The target is FlgN from Planctomycetales, or possibly one domain of it. The site is largely helical and mixes nonpolar and charged side chains.

Target sequence: METEVLASLIEKKFEVLSLLRQLARAQVNIVHDGDTTRLMKLLATKQNLLNQLKQLEQQLDPFRDQDPDSRRWRSQECREQARDMATRCESLLSEIMLIEKQCEGELILRRDTAATRLQGIHSVTQATDAYLSDGPVHSQLDLSSDR

The starting design, a 63-residue minibinder, has no reliably predicted pose: MSDEWEELLRAYRAVLATLKEINEMLEDDVELLPDPEARERMRAQLREIQEEFEEFWRELADR

This is the structural model for those sequences.
Amino acid sequence: METEVLASLIEKKFEVLSLLRQLARAQVNIVHDGDTTRLMKLLATKQNLLNQLKQLEQQLDPFRDQDPDSRRWRSQECREQARDMATRCESLLSEIMLIEKQCEGELILRRDTAATRLQGIHSVTQATDAYLSDGPVHSQLDLSSDR
Amino acid sequence: MSDEWEELLRAYRAVLATLKEINEMLEDDVELLPDPEARERMRAQLREIQEEFEEFWRELADR
């Protein structure tokens, strides 16, 4: 049914955003470690997930032209569950944006610190990031390659 | 700066640009909700996120 397709798209969107939040949390540690190789791999995976999210948003286009009050839901409960899930997607995006803002700031700081050292100062070091290097190196992304 | 850092920042900017595009598409998701008050709250939240994206973009363009 049309409303079941709408609800399914919202659920898939929630699943993709949940994976993106997991990647954002892993990104914080990778940025702190200064592991640029792993960060590049993580960013490529994020871009793939973001492209999937764009495709889901495009599949929602036909529903955006409808009067939302004219939709025939199986029940009021189903309608509220779909609305609830859509609101949770917004919360996930907001959380992801907060994490990305923190990571951008750290990346800019690392770039500016490196530029300052090139201006002839020998002793500035990235040693403050060493605390984050104690975790296992095995990427969480490898767990999804089973599919 | 090394080519590695330039490539990294380019990849990160691409991710942020895609997130910005998705946030703009989410403004249209407001039309999926029948509750007018929920739609106005979502519009306000999306406006704040859009402003944050524009700030990110300016900082990256300056650097």
């Amino acid at each position: 049914m049309e409303t079941e397709v709408l609800a399914s798209l919202i659920e898939k969107k929630f699943e993709v955003l949940s994976l993106l939040r997991q990647l954002a949390r892993a990104q914080v540690n990778i940025v702190h470690d200064g592991d640029t190789t792993r960060l590049m791999k993580l960013l490529a995976t994020k871009q793939n997930l973001l492209n999937q999210l764009k495709q889901l948003e495009q599949q929602l286009d036909p529903f955006r032209d409808q009067d939302p009050d004219s939709r025939r839901w199986r029940s009021q409960e189903c309608r509220e569950q779909a609305r609830d899930m859509a609101t949770r997607c917004e919360s996930l995006l907001s959380e992801i944006m907060l994490i990305e803002k923190q990571c951008e700031g750290e990346l800019i700081l690392r770039r500016d610190t490196a530029a300052t050292r090139l201006q002839g100062i020998h002793s500035v070091t990235q040693a403050t990031d060493a605390y984050l290097s104690d975790g296992p190196v095995h990427s969480q992304l490898d767990l999804s390659s089973d599919r | 700066m090394s080519d590695e850092w330039e490539e990294l920042l380019r990849a990160y900017r691409a991710v942020l640009a895609t997130l910005k595009e998705i946030n703009e598409m989410l403004e249209d998701d407001v039309e999926l909700l029948p509750d007018p008050e929920a739609r106005e709250r979502m519009r306000a939240q999306l406006r704040e996120i859009q402003e944050e994206f524009e700030e990110f973009w300016r900082e990256l363009a300056d650097r």

All structures and binding effects here are model predictions, not experimental findings. Mutations are always in the binder, and each trial is compared with the working design, the best so far.

Problem 1. What does F53M, in helix 2, do?

Solution. Predicted binding is essentially unchanged, so the starting design stays. Neither the aromatic ring nor the flexible methionine gives a dependable pose, leaving no contacts to compare.

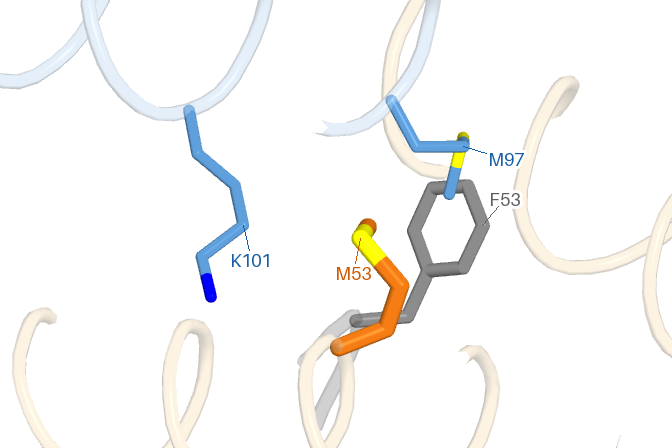
F53M near target M97 and K101, with the old side chain gray, the new one orange and target residues blue. Throughout, dashed lines are the polar contacts of just the one model drawn; a bond that most other predictions lack is treated as absent in the text.

Problem 2. How does W5E, in helix 1, fare?

Solution. The variant is predicted to bind far more tightly and becomes the working design. A defined pose emerges, although the new glutamate only grazes target T36. So slight a contact does not explain the gain.

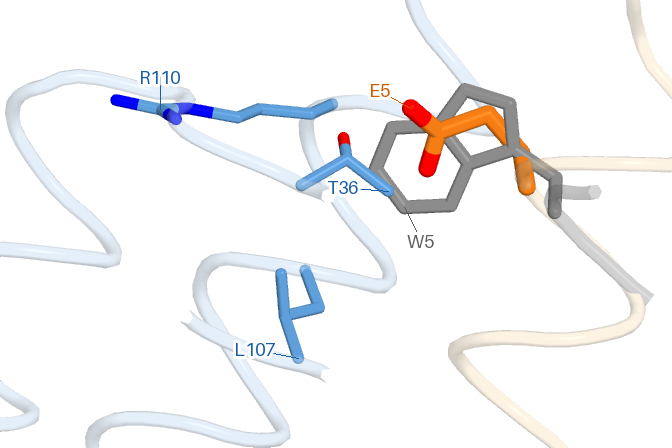
W5E near target T36, L107 and R110.

Problem 3. What follows from Y12H+I22V+E31V, all in helix 1?

Solution. The variant is far inferior by the score, and its pose is uncertain. Binder Y12 had hydrogen-bonded to target E100 and packed against L43, E104 and L107. Binder I22 lay against target L50, L53 and K54, while binder E31 met target R64 and R71. Any of the three changes could be responsible.

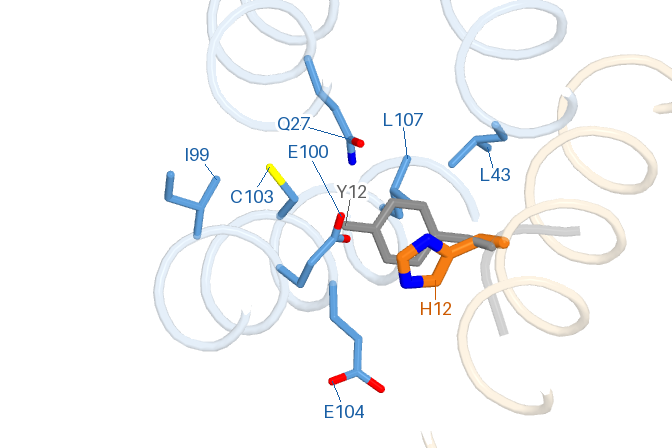
Y12H near target L43, E100, E104 and L107.

Problem 4. What is the effect of L19A, in helix 1?

Solution. Predicted binding is much weaker, with no settled pose. The leucine had rested on target M97 and E100, and alanine's methyl group is probably too small to fill that space.

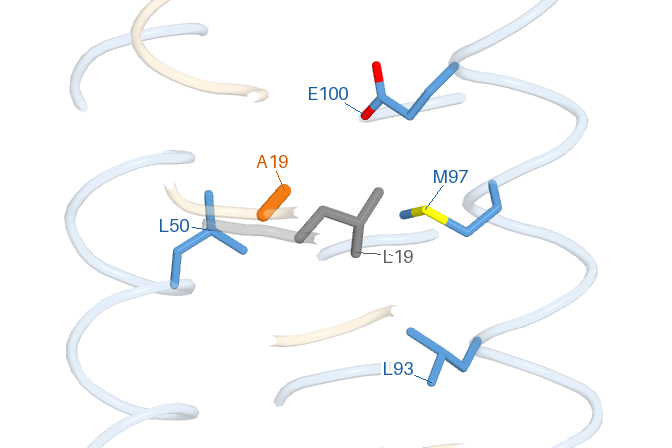
L19A near target M97 and E100.

Problem 5. How does L33M+Q45K+I49V, spanning the loop and helix 2, compare?

Solution. It is superior by the score, and all three mutations are carried forward. Binder M33 keeps the leucine's contact with target R83, and binder V49, like isoleucine, only brushes target E90, S94 and M97. Binder K45 packs against target E90, which glutamine scarcely reached. Their opposite charges may help, but no mutation is tested alone.

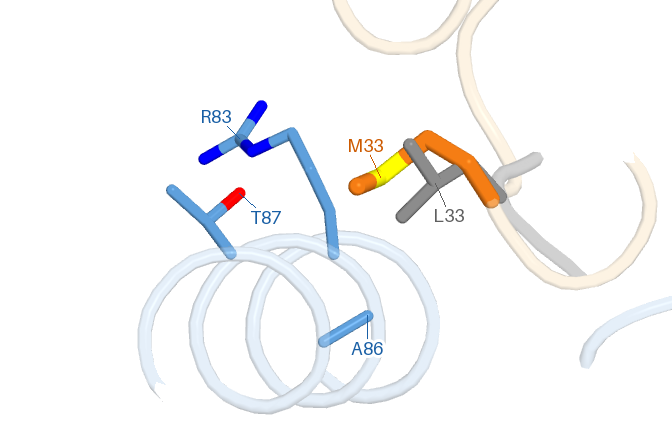
L33M near target R83, A86 and T87.

Problem 6. What does E6K+D29P+F53N do across the two helices?

Solution. Much weaker binding is predicted, and no clear pose remains. Binder E6 had no lasting contact, but D29 formed salt bridges with target K13 and R64, and binder F53 packed against target M97, L98 and K101. Proline removes a charge and can disrupt a helix, while asparagine gives up nonpolar surface. Either could contribute.

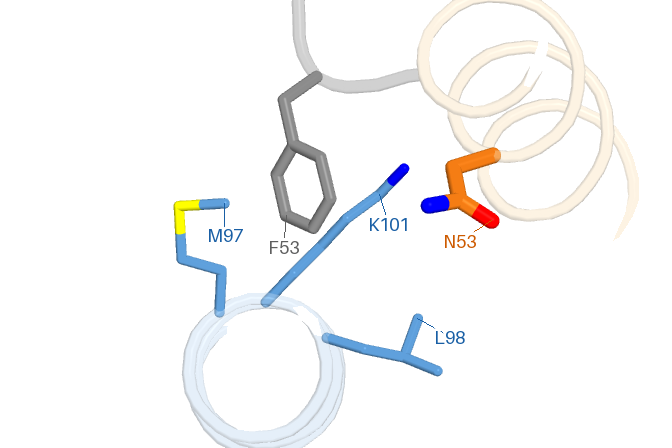
F53N near target M97, L98 and K101.

Problem 7. How does E52V, in helix 2, turn out?

Solution. It is inferior by the score. Glutamate lightly touched target L98 and K101, whereas valine brushes only K101. Other contacts also disappear, including binder R13's salt bridge with target E104, so the cost may be partly indirect.

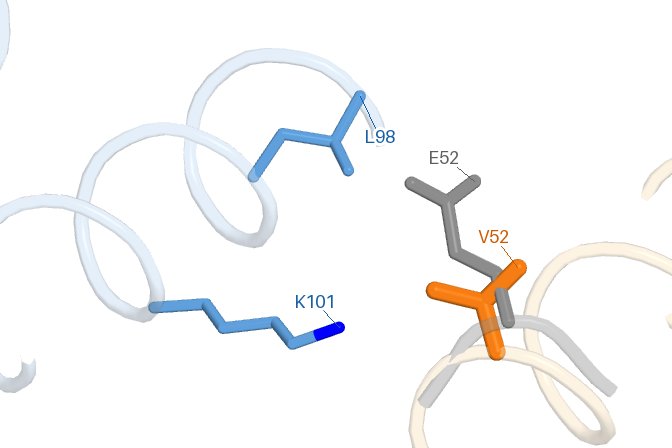
E52V near target L98 and K101.

Problem 8. What comes of D35M+A38S+M42F, in the loop and helix 2?

Solution. The variant is predicted to bind far more weakly and cannot be placed reliably. Binder D35 had formed salt bridges with target R79 and R83, while binder A38 and M42 rested on target R83 and E90, respectively. Losing an acid beside two arginines is a plausible cause, though it is not isolated.

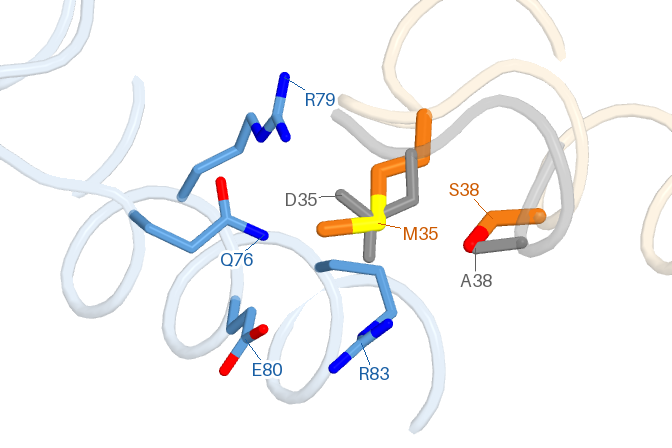
D35M+A38S near target R79 and R83.

Problem 9. What happens with Y12I+D29F+D35S, in helix 1 and the loop?

Solution. Predicted binding weakens sharply, and the pose is unresolved. Isoleucine cannot make binder Y12's side-chain hydrogen bonds to target Q27 and E100. Neither phenylalanine nor serine can replace the aspartates' salt bridges to target K13, R64, R79 and R83. These losses cannot be weighed separately.

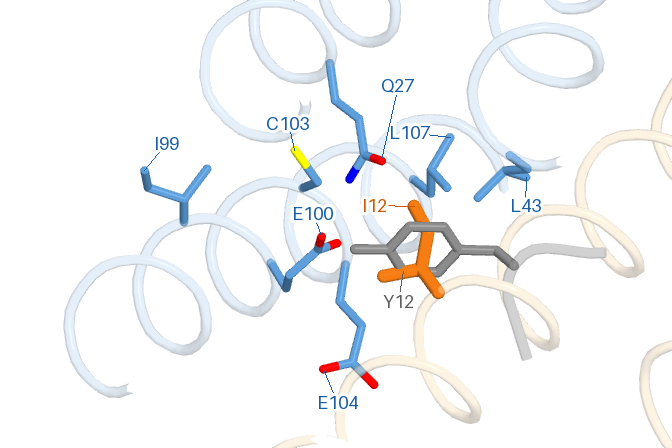
Y12I near target Q27, E100 and E104.

Problem 10. What does the charge reversal R13E do in helix 1?

Solution. The variant is predicted to bind more weakly. Arginine formed a salt bridge with target E104, despite lying near the positive R111, whereas glutamate finds no stable partner. Binder Y12 also loses target Q27, although binder I22 gains target L93. A negative charge probably suits the surroundings of target E104 poorly.

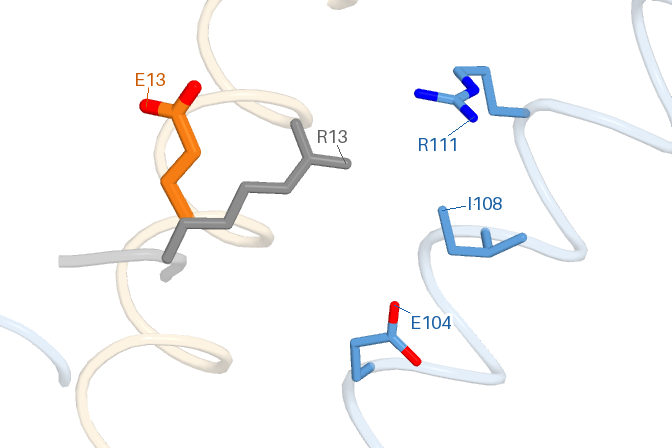
R13E near target E104, I108 and R111.

Problem 11. How does M1W, at the amino terminus, fare?

Solution. It is far inferior by the score and lacks a trustworthy pose. Methionine only grazed target R111, so the contacts offer little explanation.

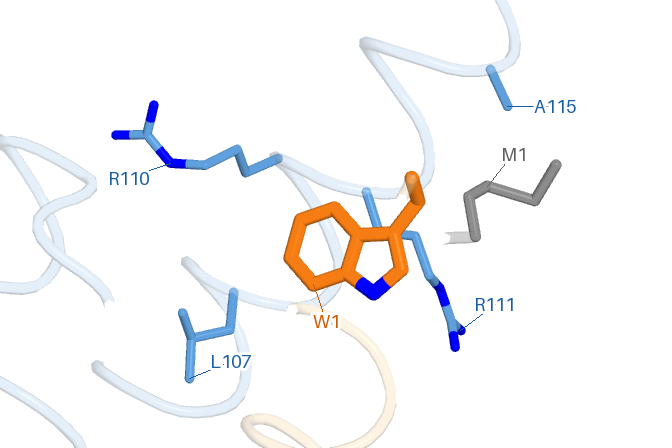
M1W near target L107, R110 and R111.

Problem 12. What results from E5D+Y12T+R39Y, across both helices?

Solution. Predicted binding is far weaker, and the pose becomes uncertain. Binder E5 hardly touched target R111, but Y12 packed broadly around target E100 and E104, and binder R39 formed a salt bridge with target D69. Threonine lacks the ring's reach, and tyrosine lacks arginine's charge. Either loss may matter.

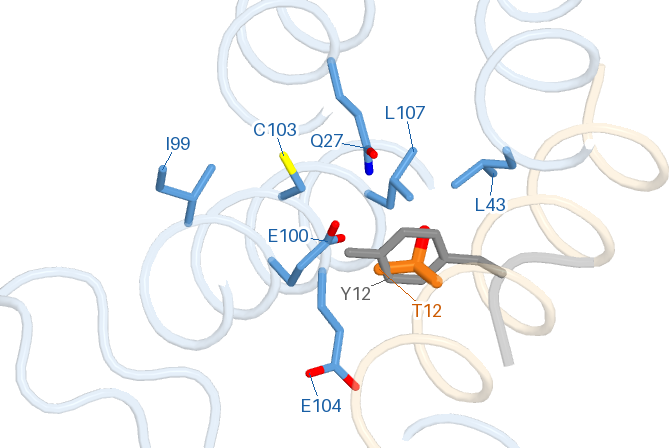
Y12T near target Q27, E100 and E104.

Problem 13. What does the charge reversal E59R do in helix 2?

Solution. Tighter binding is predicted, and this becomes the working design. Glutamate had no steady partner, whereas arginine forms a salt bridge with target E104, a likely source of the gain. The pose also shifts: binder E7 meets target T36, and binder A11 meets target L39 and L107, while binder L8 leaves target L39 and M40.

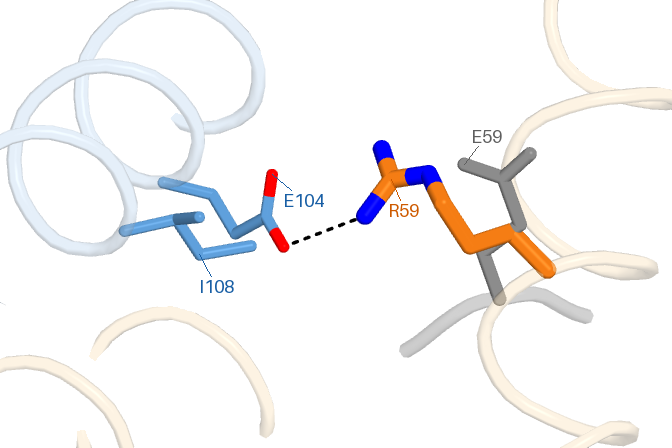
E59R near target E104 and I108.

Problem 14. How does E21S, in helix 1, compare?

Solution. It is far inferior by the score. Glutamate brushed target L50, and serine brushes K54 instead, a change too small to explain the result. The binder also moves, losing the packing that its E7 and A11 have just gained.

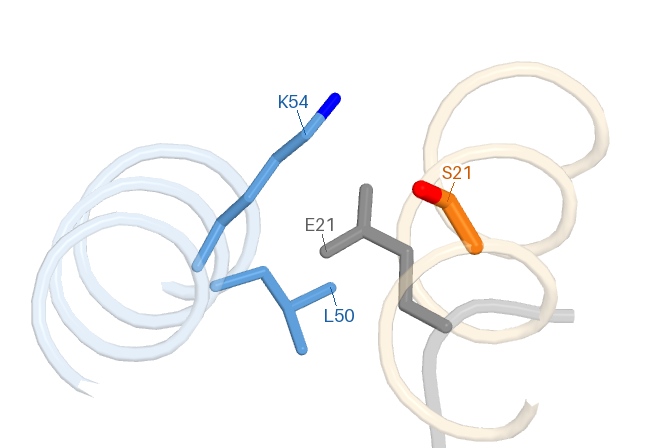
E21S near target L50 and K54.

Problem 15. What follows from D3T+E5W+L8F, all in helix 1?

Solution. The variant is predicted to bind more weakly. Binder T3 grazes target A114, where aspartate had no regular contact. Binder W5 packs widely, including on target T36, L39 and L107, where glutamate only brushed A114 and L118. Binder position 8 trades target R110 for L39, M40, L43 and L107. However, the pose shifts and binder E7 and A11 lose contacts, so the added bulk may displace the helix.

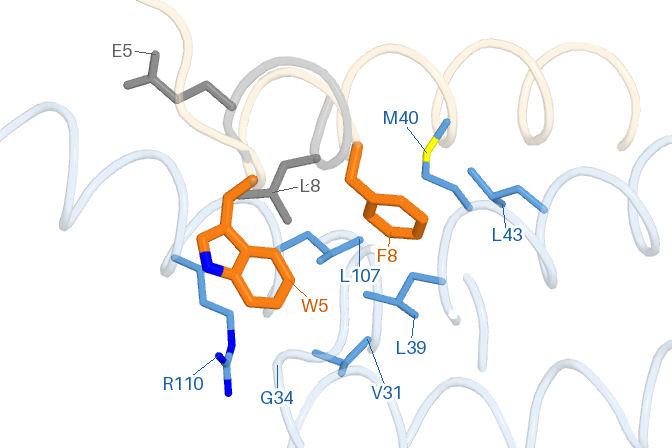
E5W+L8F near target L39, M40, L43 and L107.

Problem 16. What is the effect of V15Q, in helix 1?

Solution. Predicted binding is much weaker. Valine packed against target E100, C103 and E104. In a shifted pose, glutamine instead hydrogen-bonds to target K46, Q47 and the backbone of L43, while binder E7 and A11 lose packing. The longer polar side chain probably fits the original space poorly.

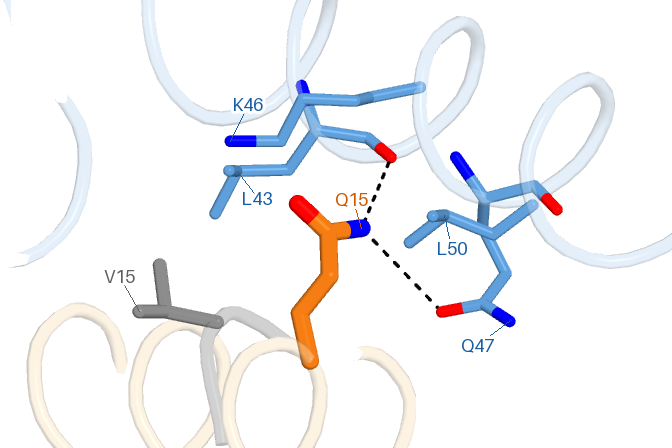
V15Q near target L43, K46, Q47 and L50.

Problem 17. How does E6D, in helix 1, turn out?

Solution. It is inferior by the score. Neither acid holds a target contact, although binder E4 gains target T36 and binder L26 loses target M97. Aspartate's lower helix propensity may matter, but the contacts leave the cause open.

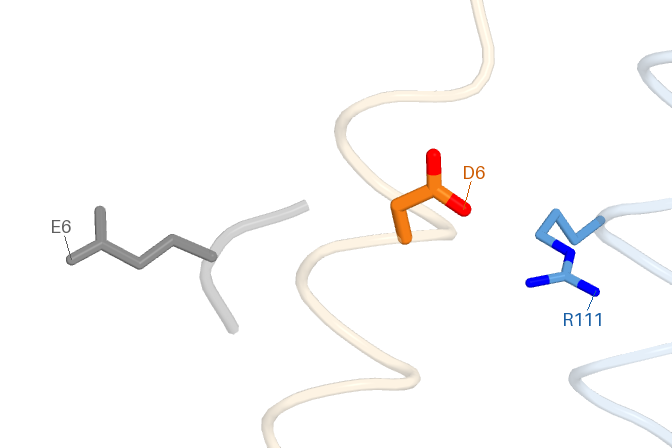
E6D near target R111.

The best design overall carries W5E+L33M+Q45K+I49V+E59R. It is far superior to the start by the score, and its interface is predicted with confidence.

Final sequence: MSDEEEELLRAYRAVLATLKEINEMLEDDVELMPDPEARERMRAKLREVQEEFEEFWRRLADR

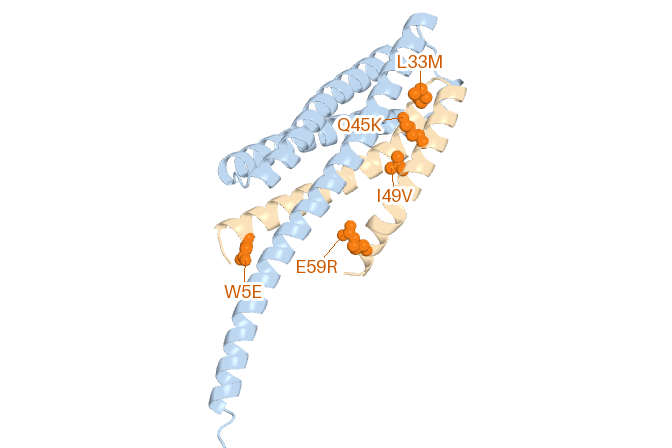
The final complex, with the target pale blue, the binder pale orange and side chains that differ from the start as orange spheres.

The predictions favor a binder whose first helix lays nonpolar side chains along the target: compact A11 against target L39 and L107, V15 against target C103, and L19, I22 and L26 around target M97. Binder Y12 adds ring packing and a hydrogen bond to target E104. Binder L32, M33 and P34 cover the region around target F63, W73 and R83, while binder F53 and F56 flank target K101. Complementary charges border this core, pairing binder D29 with target K13 and R64, binder R39 with target D69, and binder R59 with target E104.

The predictions argue against shrinking binder L19, placing a longer polar residue at position 15, or putting acids at positions 13 and 59. Replacing binder Y12, D29 or D35 and enlarging positions 5 and 8 together also look risky, though that evidence comes only from combined mutations. Even binder positions 1, 6, 21 and 52 prove sensitive, so a sparse contact is no assurance that a residue can be changed freely.